# Mutating a minibinder against a MerR family regulator

The target is a MerR family transcriptional regulator from Amycolatopsis.

Target sequence: MKSSTLSVGEVAERFGLATHVLRHWESVGLLKPARSGDRRRYDDADLYRVSVILRAKEAGLSLDGIREMFQKPEARDAVLRRHKEELTRRITAAQASLAIIDCALGCVHDDVTQCAHFRAAVARAG

Starting binder: GELEEYIISILEDLRDGKLSKEEVLRIFREEFGENEDIDEDLNDVFQFFESKEDFATPENIMDFIEYMAEELVIVIRNQ

This is the structural model for those sequences.
């Protein structure tokens, strides 16, 4: 067990994290590495959890969502579906914004707010 | 305990800007002596407060403070 575990510093270096990040995740219940004396020892299961947390953060999941998935395996689909809906809403909003910008870029007026096409695009986005 | 509560109060004052990190280091060195492990734990606290972690909310900042206070108690009692 001892020979197959890493210190917090070694895990931080391996994943490109600062040590305070790993300590924070422990403090909020995302990680619970074993102790050898006063020192944390990360085993393979702990490393897997670190990688899952990183993937979930990259996908934009909240702390509560990540905790829910770890605590209740059956909740995983519900958490992911809620996040998918949120991402879909953000994509839709970004597409509306892009349409406004495209309209403005095509406008021949010095003042884009005088452009009929721009006014129509703003009204559709609202 | 009493030691943990004292340390929590110092870290809360650091959070609130009532103490600088230099003042916190001085307090710990005067109270508990020169100790590299204490300095390392305090540096993690300083870096946490200087960072903009996505998960940091007012509620989980207190979780971190309590966690680090417990860690510091262990280091102090083991020196």
């Amino acid at each position: 067990m001892k020979s197959s575990t890493l210190s917090v510093g070694e895990v931080a270096e391996r994943f490109g994290l600062a040590t305070h990040v790993l300590r924070h995740w422990e403090s909020v219940g995302l990680l619970k590495p074993a102790r050898s004396g006063d020192r944390r020892r990360y085993d393979d299961a702990d490393l897997y959890r670190v990688s899952v947390i990183l993937r979930a953060k990259e996908a934009g999941l909240s702390l509560d969502g990540i905790r829910e998935m770890f605590q209740k395996p059956e909740a995983r689909d519900a958490v992911l579906r809620r996040h998918k809906e949120e991402l879909t809403r953000r994509i839709t909003a970004a597409q509306a914004s892009l349409a406004i910008i495209d309209c403005a870029l095509g406008c021949v007026h010095d003042d884009v707010t005088q452009c009929a096409h721009f006014r129509a695009a703003v009204a559709r986005a609202g | 305990g009493e030691l943990e509560e004292y340390i929590i109060s110092i870290l809360e004052d650091l959070r609130d800007g009532k103490l600088s990190k230099e003042e916190v280091l001085r307090i710990f060195r005067e109270e508990f002596g020169e100790n590299e492990d204490i300095d390392e734990d305090l540096n993690d606290v300083f870096q946490f407060f200087e960072s903009k972690e996505d998960f940091a909310t007012p509620e989980n900042i207190m979780d971190f403070i309590e966690y680090m206070a417990e860690e510091l108690v262990i280091v102090i009692r083991n020196q």

All structures and binding outcomes here come from computation, and none from experiment.

## 1. D63L

Binder Asp63, in helix 4, only grazes target Ser27 and Val28. What does leucine do here?

Result: The mutation is computed to be favorable and joins the baseline. Leucine packs against target Val28, whose nonpolar side chain probably prefers it to a carboxylate.

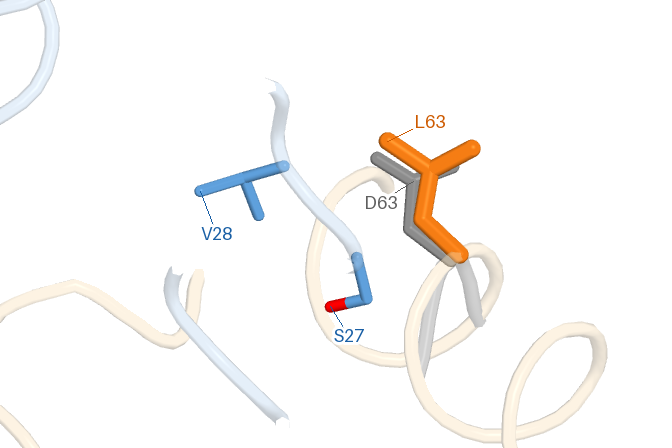
D63L beside target Ser27 and Val28, with the old side chain gray, the new one orange and target residues blue. The close-ups each come from a single predicted structure, whose polar contacts are dashed; the text follows the consensus of the predictions, so the two can differ.

## 2. N60L

Binder Asn60, also in helix 4, rests against target Val28. How does leucine compare?

Result: The mutant is predicted to bind far more weakly and is dropped. It has no reliable modelled pose, so contacts cannot explain the loss. The position may need a polar group despite its nonpolar neighbor.

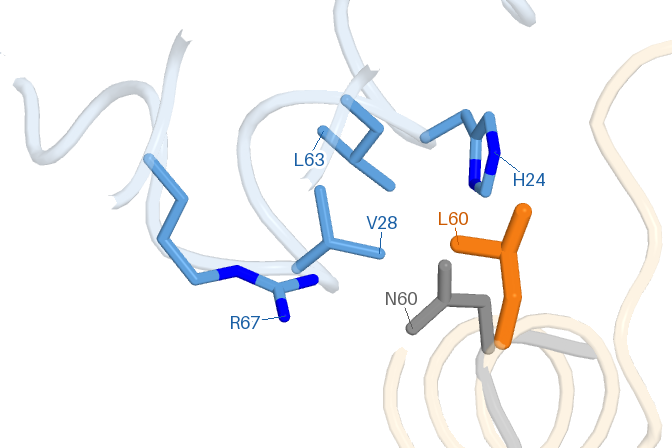
N60L laid onto the baseline's pose, with target His24, Val28, Leu63 and Arg67.

## 3. S51N

In helix 3, binder Ser51 lightly brushes target His20. What happens with asparagine?

Result: Predicted binding is about the same, and serine stays. Asparagine also makes only marginal contact with that histidine, which may be why the swap matters little.

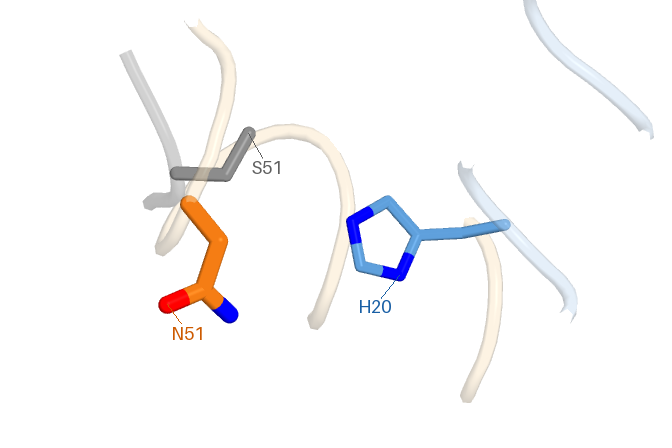
S51N near target His20.

## 4. D41P

Binder Asp41, in helix 3, forms a salt bridge with target Arg23. What if it becomes proline?

Result: This is computed to be unfavorable, so aspartate remains. Proline hardly reaches the arginine and cannot pair with its charge. It may also disturb the helix.

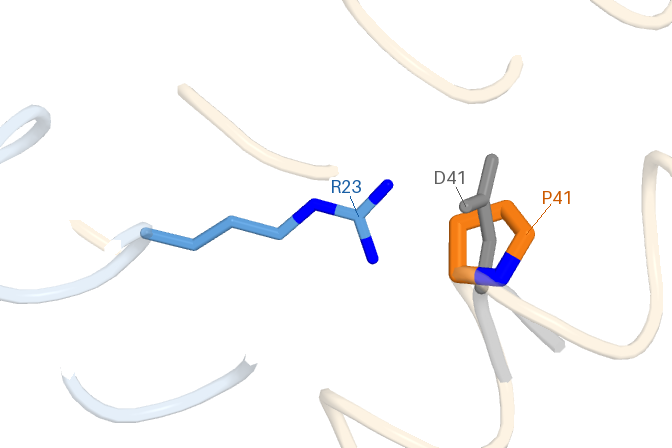
D41P beside target Arg23.

## 5. D44E

From helix 3, binder Asp44 hydrogen-bonds to target Thr19, packs against Thr19 and His20, and forms a salt bridge with Arg23. How does the longer glutamate fare?

Result: It is predicted to bind more weakly and is not kept. Glutamate retains all these contacts, so they leave the loss unexplained. Its extra methylene may fit less comfortably.

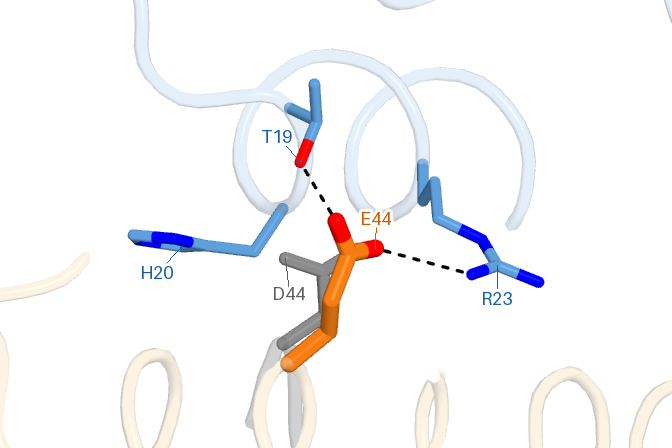
D44E with target Thr19, His20 and Arg23.

## 6. D44Q

What if binder Asp44, which meets target Thr19, His20 and Arg23, becomes neutral glutamine instead?

Result: The mutation is computed to be unfavorable, and the baseline stands. Glutamine hydrogen-bonds to target Thr19 and the His20 backbone, but target Arg23 loses its salt bridges to both this position and binder Glu71. Together with D44E, this suggests a preference for a short acid.

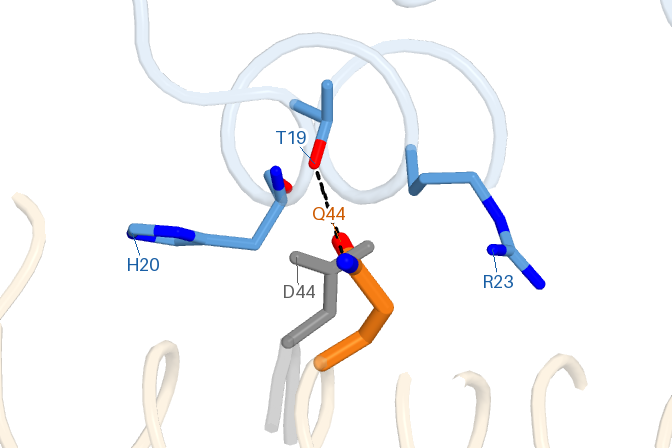
D44Q with target Thr19, His20 and Arg23.

## 7. F55D

Binder Phe55, in the loop between helices 3 and 4, lies against target His24, Trp25, Lys57 and Leu63. What follows from trading its ring for aspartate?

Result: The mutant is predicted to bind more tightly and becomes the baseline. Aspartate packs against target Leu63 and hydrogen-bonds to its backbone. Elsewhere, binder Ser51 gains a hydrogen bond to target His20, and the backbone of binder Asp37 gains one to target Arg39. These polar contacts plausibly outweigh the lost aromatic packing.

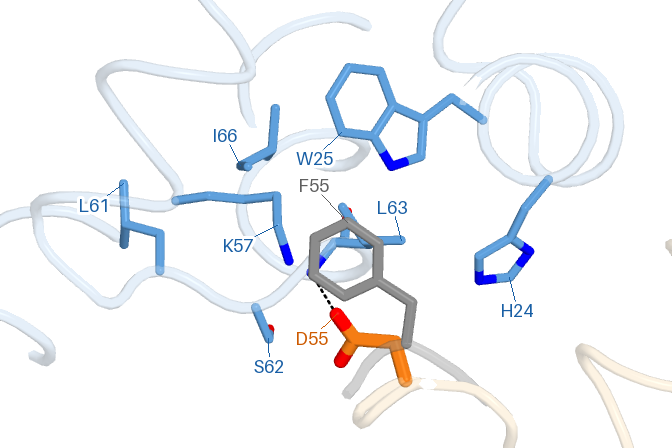
F55D among target residues including His24, Trp25, Lys57 and Leu63.

## 8. D55V

Binder Asp55 now touches target Leu63 and bonds to its backbone. How does valine behave in this loop?

Result: Valine is computed to be strongly unfavorable and is set aside. It packs against target His24 instead, and binder Ser51 loses its contacts with target His20. A likely cause is that valine's side chain cannot accept a hydrogen bond and offers little packing in return.

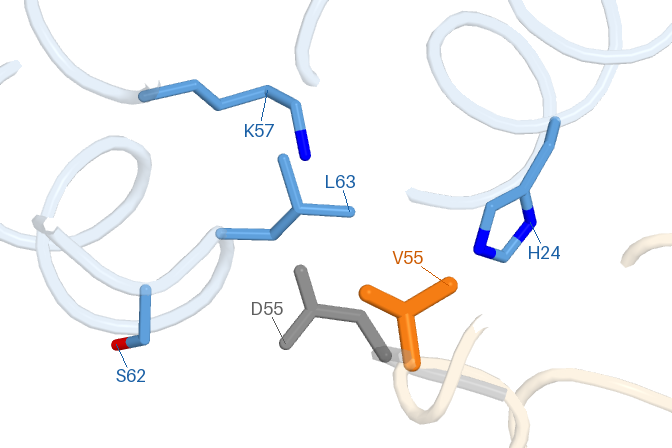
D55V with target His24, Lys57, Ser62 and Leu63.

## 9. N60R

What does arginine do in place of binder Asn60, which contacts target Val28?

Result: Computed binding hardly changes, so asparagine is retained. Arginine packs against target His24 and Val28 and forms a salt bridge with target Asp64, but lies near positively charged target Arg67. Attraction and repulsion may cancel. Unlike leucine, arginine keeps this position polar.

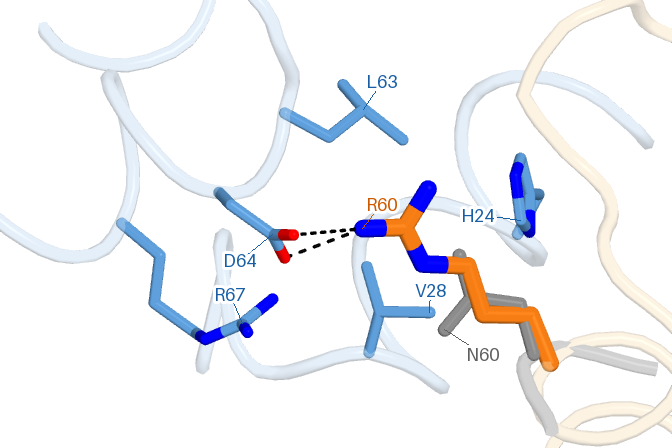
N60R with target His24, Val28, Leu63, Asp64 and Arg67.

## 10. E71D

Binder Glu71, in helix 4, makes salt bridges with target Arg23, Arg35 and Arg40. What is the effect of shortening it to aspartate?

Result: The shorter version is predicted to bind more weakly, and glutamate stays. Aspartate holds target Arg35 and Arg40 but loses Arg23, probably for lack of reach. The salt bridge from binder Asp41 to target Arg39 also disappears.

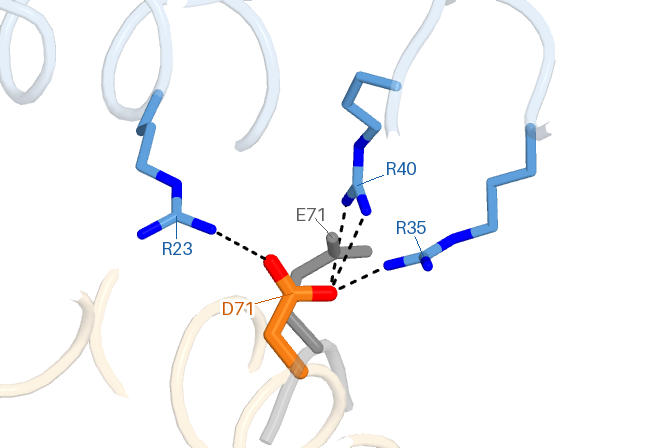
E71D with target Arg23, Arg35 and Arg40.

## 11. V75D

Binder Val75, in helix 4, just skims target Arg39. What happens with aspartate there?

Result: The change is computed to be unfavorable and is discarded. Aspartate finds no lasting target partner, while binder Asp37 and Asp41 lose bonds to target Arg39. An additional acid may unsettle the arrangement around that arginine.

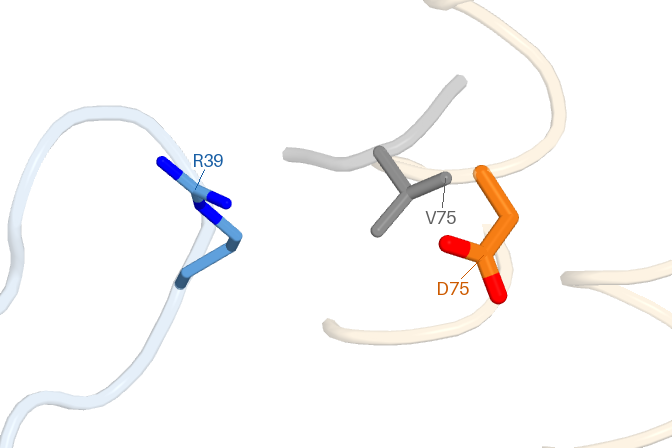
V75D near target Arg39.

## 12. D37Y

Binder Asp37, in helix 3, meets target Arg39 through packing, a salt bridge and a backbone hydrogen bond, and sits near the like charge of target Asp38. How does tyrosine compare?

Result: This mutant is predicted to bind more tightly and is carried forward. Tyrosine packs against target Asp38 and Arg39, and binder Asp44 gains a hydrogen bond to the backbone of target His20. Less repulsion and a broad ring for packing probably more than repay the lost bonds.

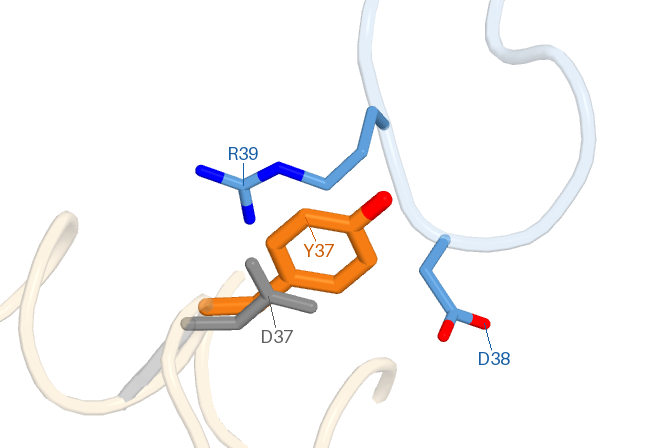
D37Y beside target Asp38 and Arg39.

## 13. E71Q

In this baseline, binder Glu71 pairs with target Arg35 and Arg40. What does glutamine, similar in size but neutral, do?

Result: It is computed to be strongly unfavorable and is not adopted. The salt bridges give way to a hydrogen bond with target Arg35, suggesting that this arginine cluster needs a negative charge.

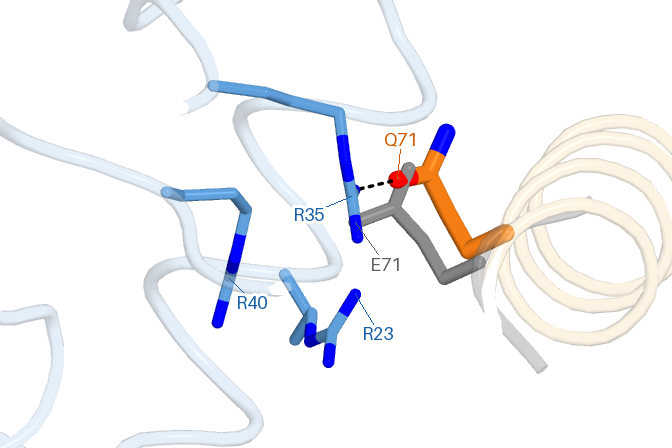
E71Q with target Arg23, Arg35 and Arg40.

## 14. Q47H

Binder Gln47, in helix 3, leans on target His20. What if it becomes histidine?

Result: The mutation is computed to be roughly neutral, and glutamine remains. Histidine packs against the same target residue, so either side chain seems able to supply this contact.

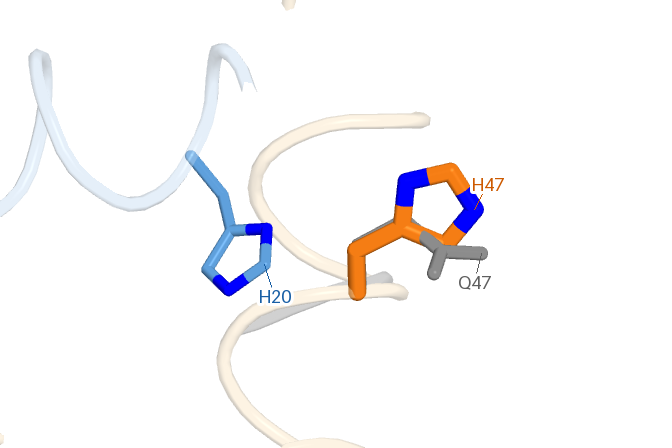
Q47H beside target His20.

## 15. I74S

Binder Ile74, in helix 4, packs against target Arg35. How does small, polar serine fare?

Result: The mutant is predicted to bind much more weakly, leaving the baseline unchanged. Serine hydrogen-bonds to target Asp38 but gives up the packing against Arg35, which appears to be worth more.

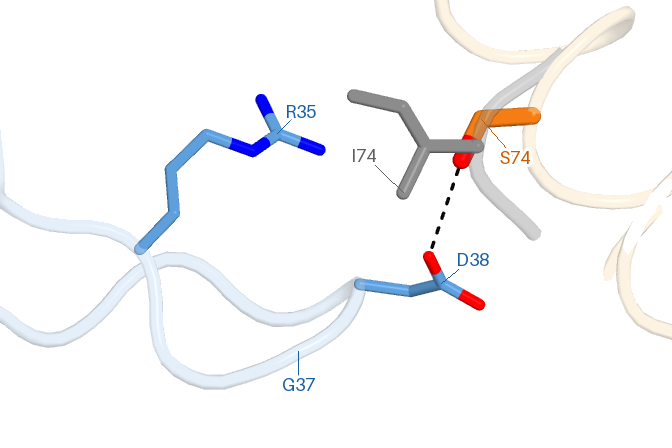
I74S with target Arg35, Gly37 and Asp38.

## 16. I74N

What about asparagine in place of binder Ile74, against target Arg35?

Result: Asparagine is computed to be unfavorable, though less so than serine, and isoleucine stays. It preserves contact with target Arg35. Bulk therefore seems to help, with a nonpolar side chain perhaps best matching the arginine's hydrocarbon stem.

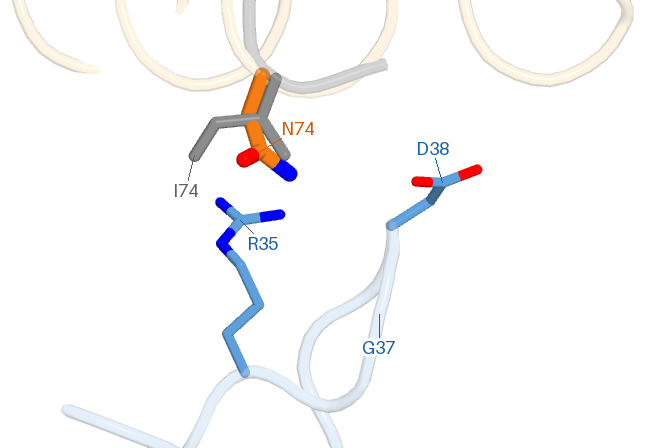
I74N with target Arg35, Gly37 and Asp38.

## 17. D41E

Binder Asp41 now forms salt bridges with target Arg23 and Arg39. What comes of lengthening it to glutamate?

Result: The longer version is predicted to bind far more weakly and is dropped. Glutamate pairs only with target Arg23, while binder Tyr37 loses its packing against target Asp38 and binder Asp44 its bond to the target His20 backbone. The extra length may displace these neighbors.

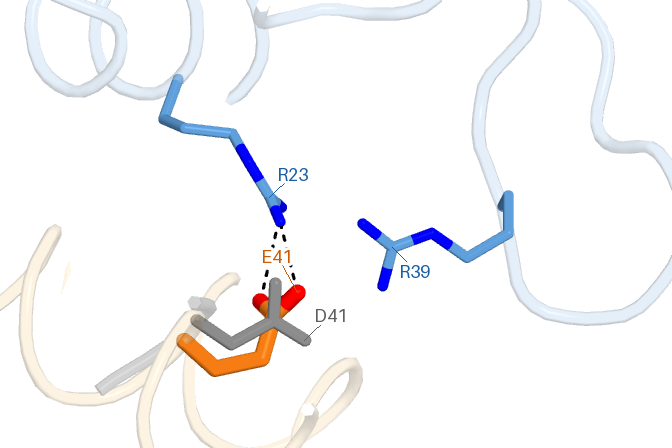
D41E with target Arg23 and Arg39.

## 18. D41V

How does nonpolar valine compare with binder Asp41 and its salt bridges to target Arg23 and Arg39?

Result: It is computed to be unfavorable, so aspartate is kept. Valine only brushes target Arg23, and binder Glu40 loses its salt bridge to target Arg39. Lost charge pairing is the likely cost. A new hydrogen bond from binder Tyr37 to target Arg23 may help explain why valine costs less than glutamate.

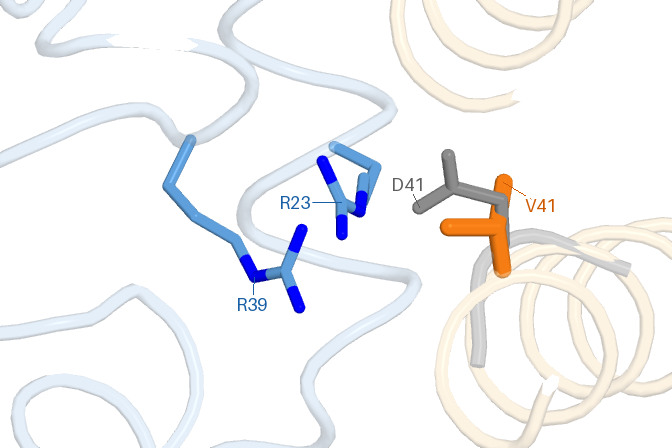
D41V with target Arg23 and Arg39.

## The best design and what the predictions favor

The top-ranked design is D37Y+F55D+D63L, which is predicted to bind far more tightly than the start and has a confidently modelled interface.

Final sequence: GELEEYIISILEDLRDGKLSKEEVLRIFREEFGENEYIDEDLNDVFQFFESKEDDATPENIMLFIEYMAEELVIVIRNQ

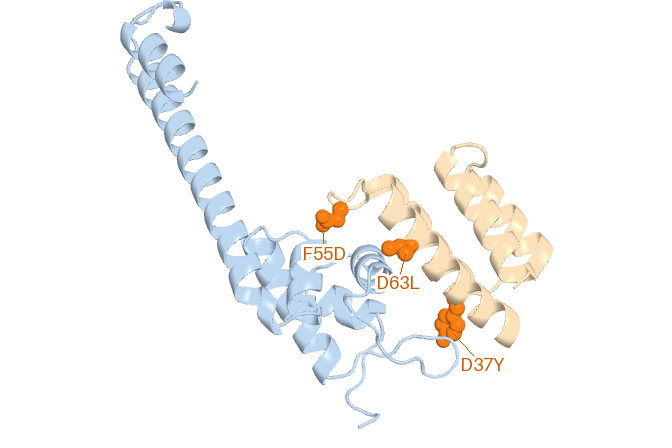
The whole final complex, with the target pale blue, the binder pale orange and the side chains of D37Y+F55D+D63L as orange spheres.

The predictions favor acids of particular lengths facing the target's arginines. Binder Asp41 pairs with target Arg23 and Arg39, binder Asp44 engages target Thr19, His20 and Arg23, and binder Glu71 pairs with target Arg35 and Arg40. At each position, both swapping one acid for the other and removing the charge are computed to be unfavorable.

Around these acids, the predictions favor tyrosine at binder position 37 against target Asp38 and Arg39, nonpolar bulk at 74 against target Arg35, and aspartate at 55, which in the final model pairs with target Lys57 and touches target Leu63. Leucine is preferred to aspartate at binder position 63, although it is not among the final model's main contacts. Binder Phe48, Phe64, Tyr67 and Met68 cover the target helix from His20 to Ser27, but no mutant tests them.

Binder positions 47, 51 and 60 tolerate the polar replacements tried. The predictions argue against leucine at 60, valine at 55, small polar residues at 74 and aspartate at 75.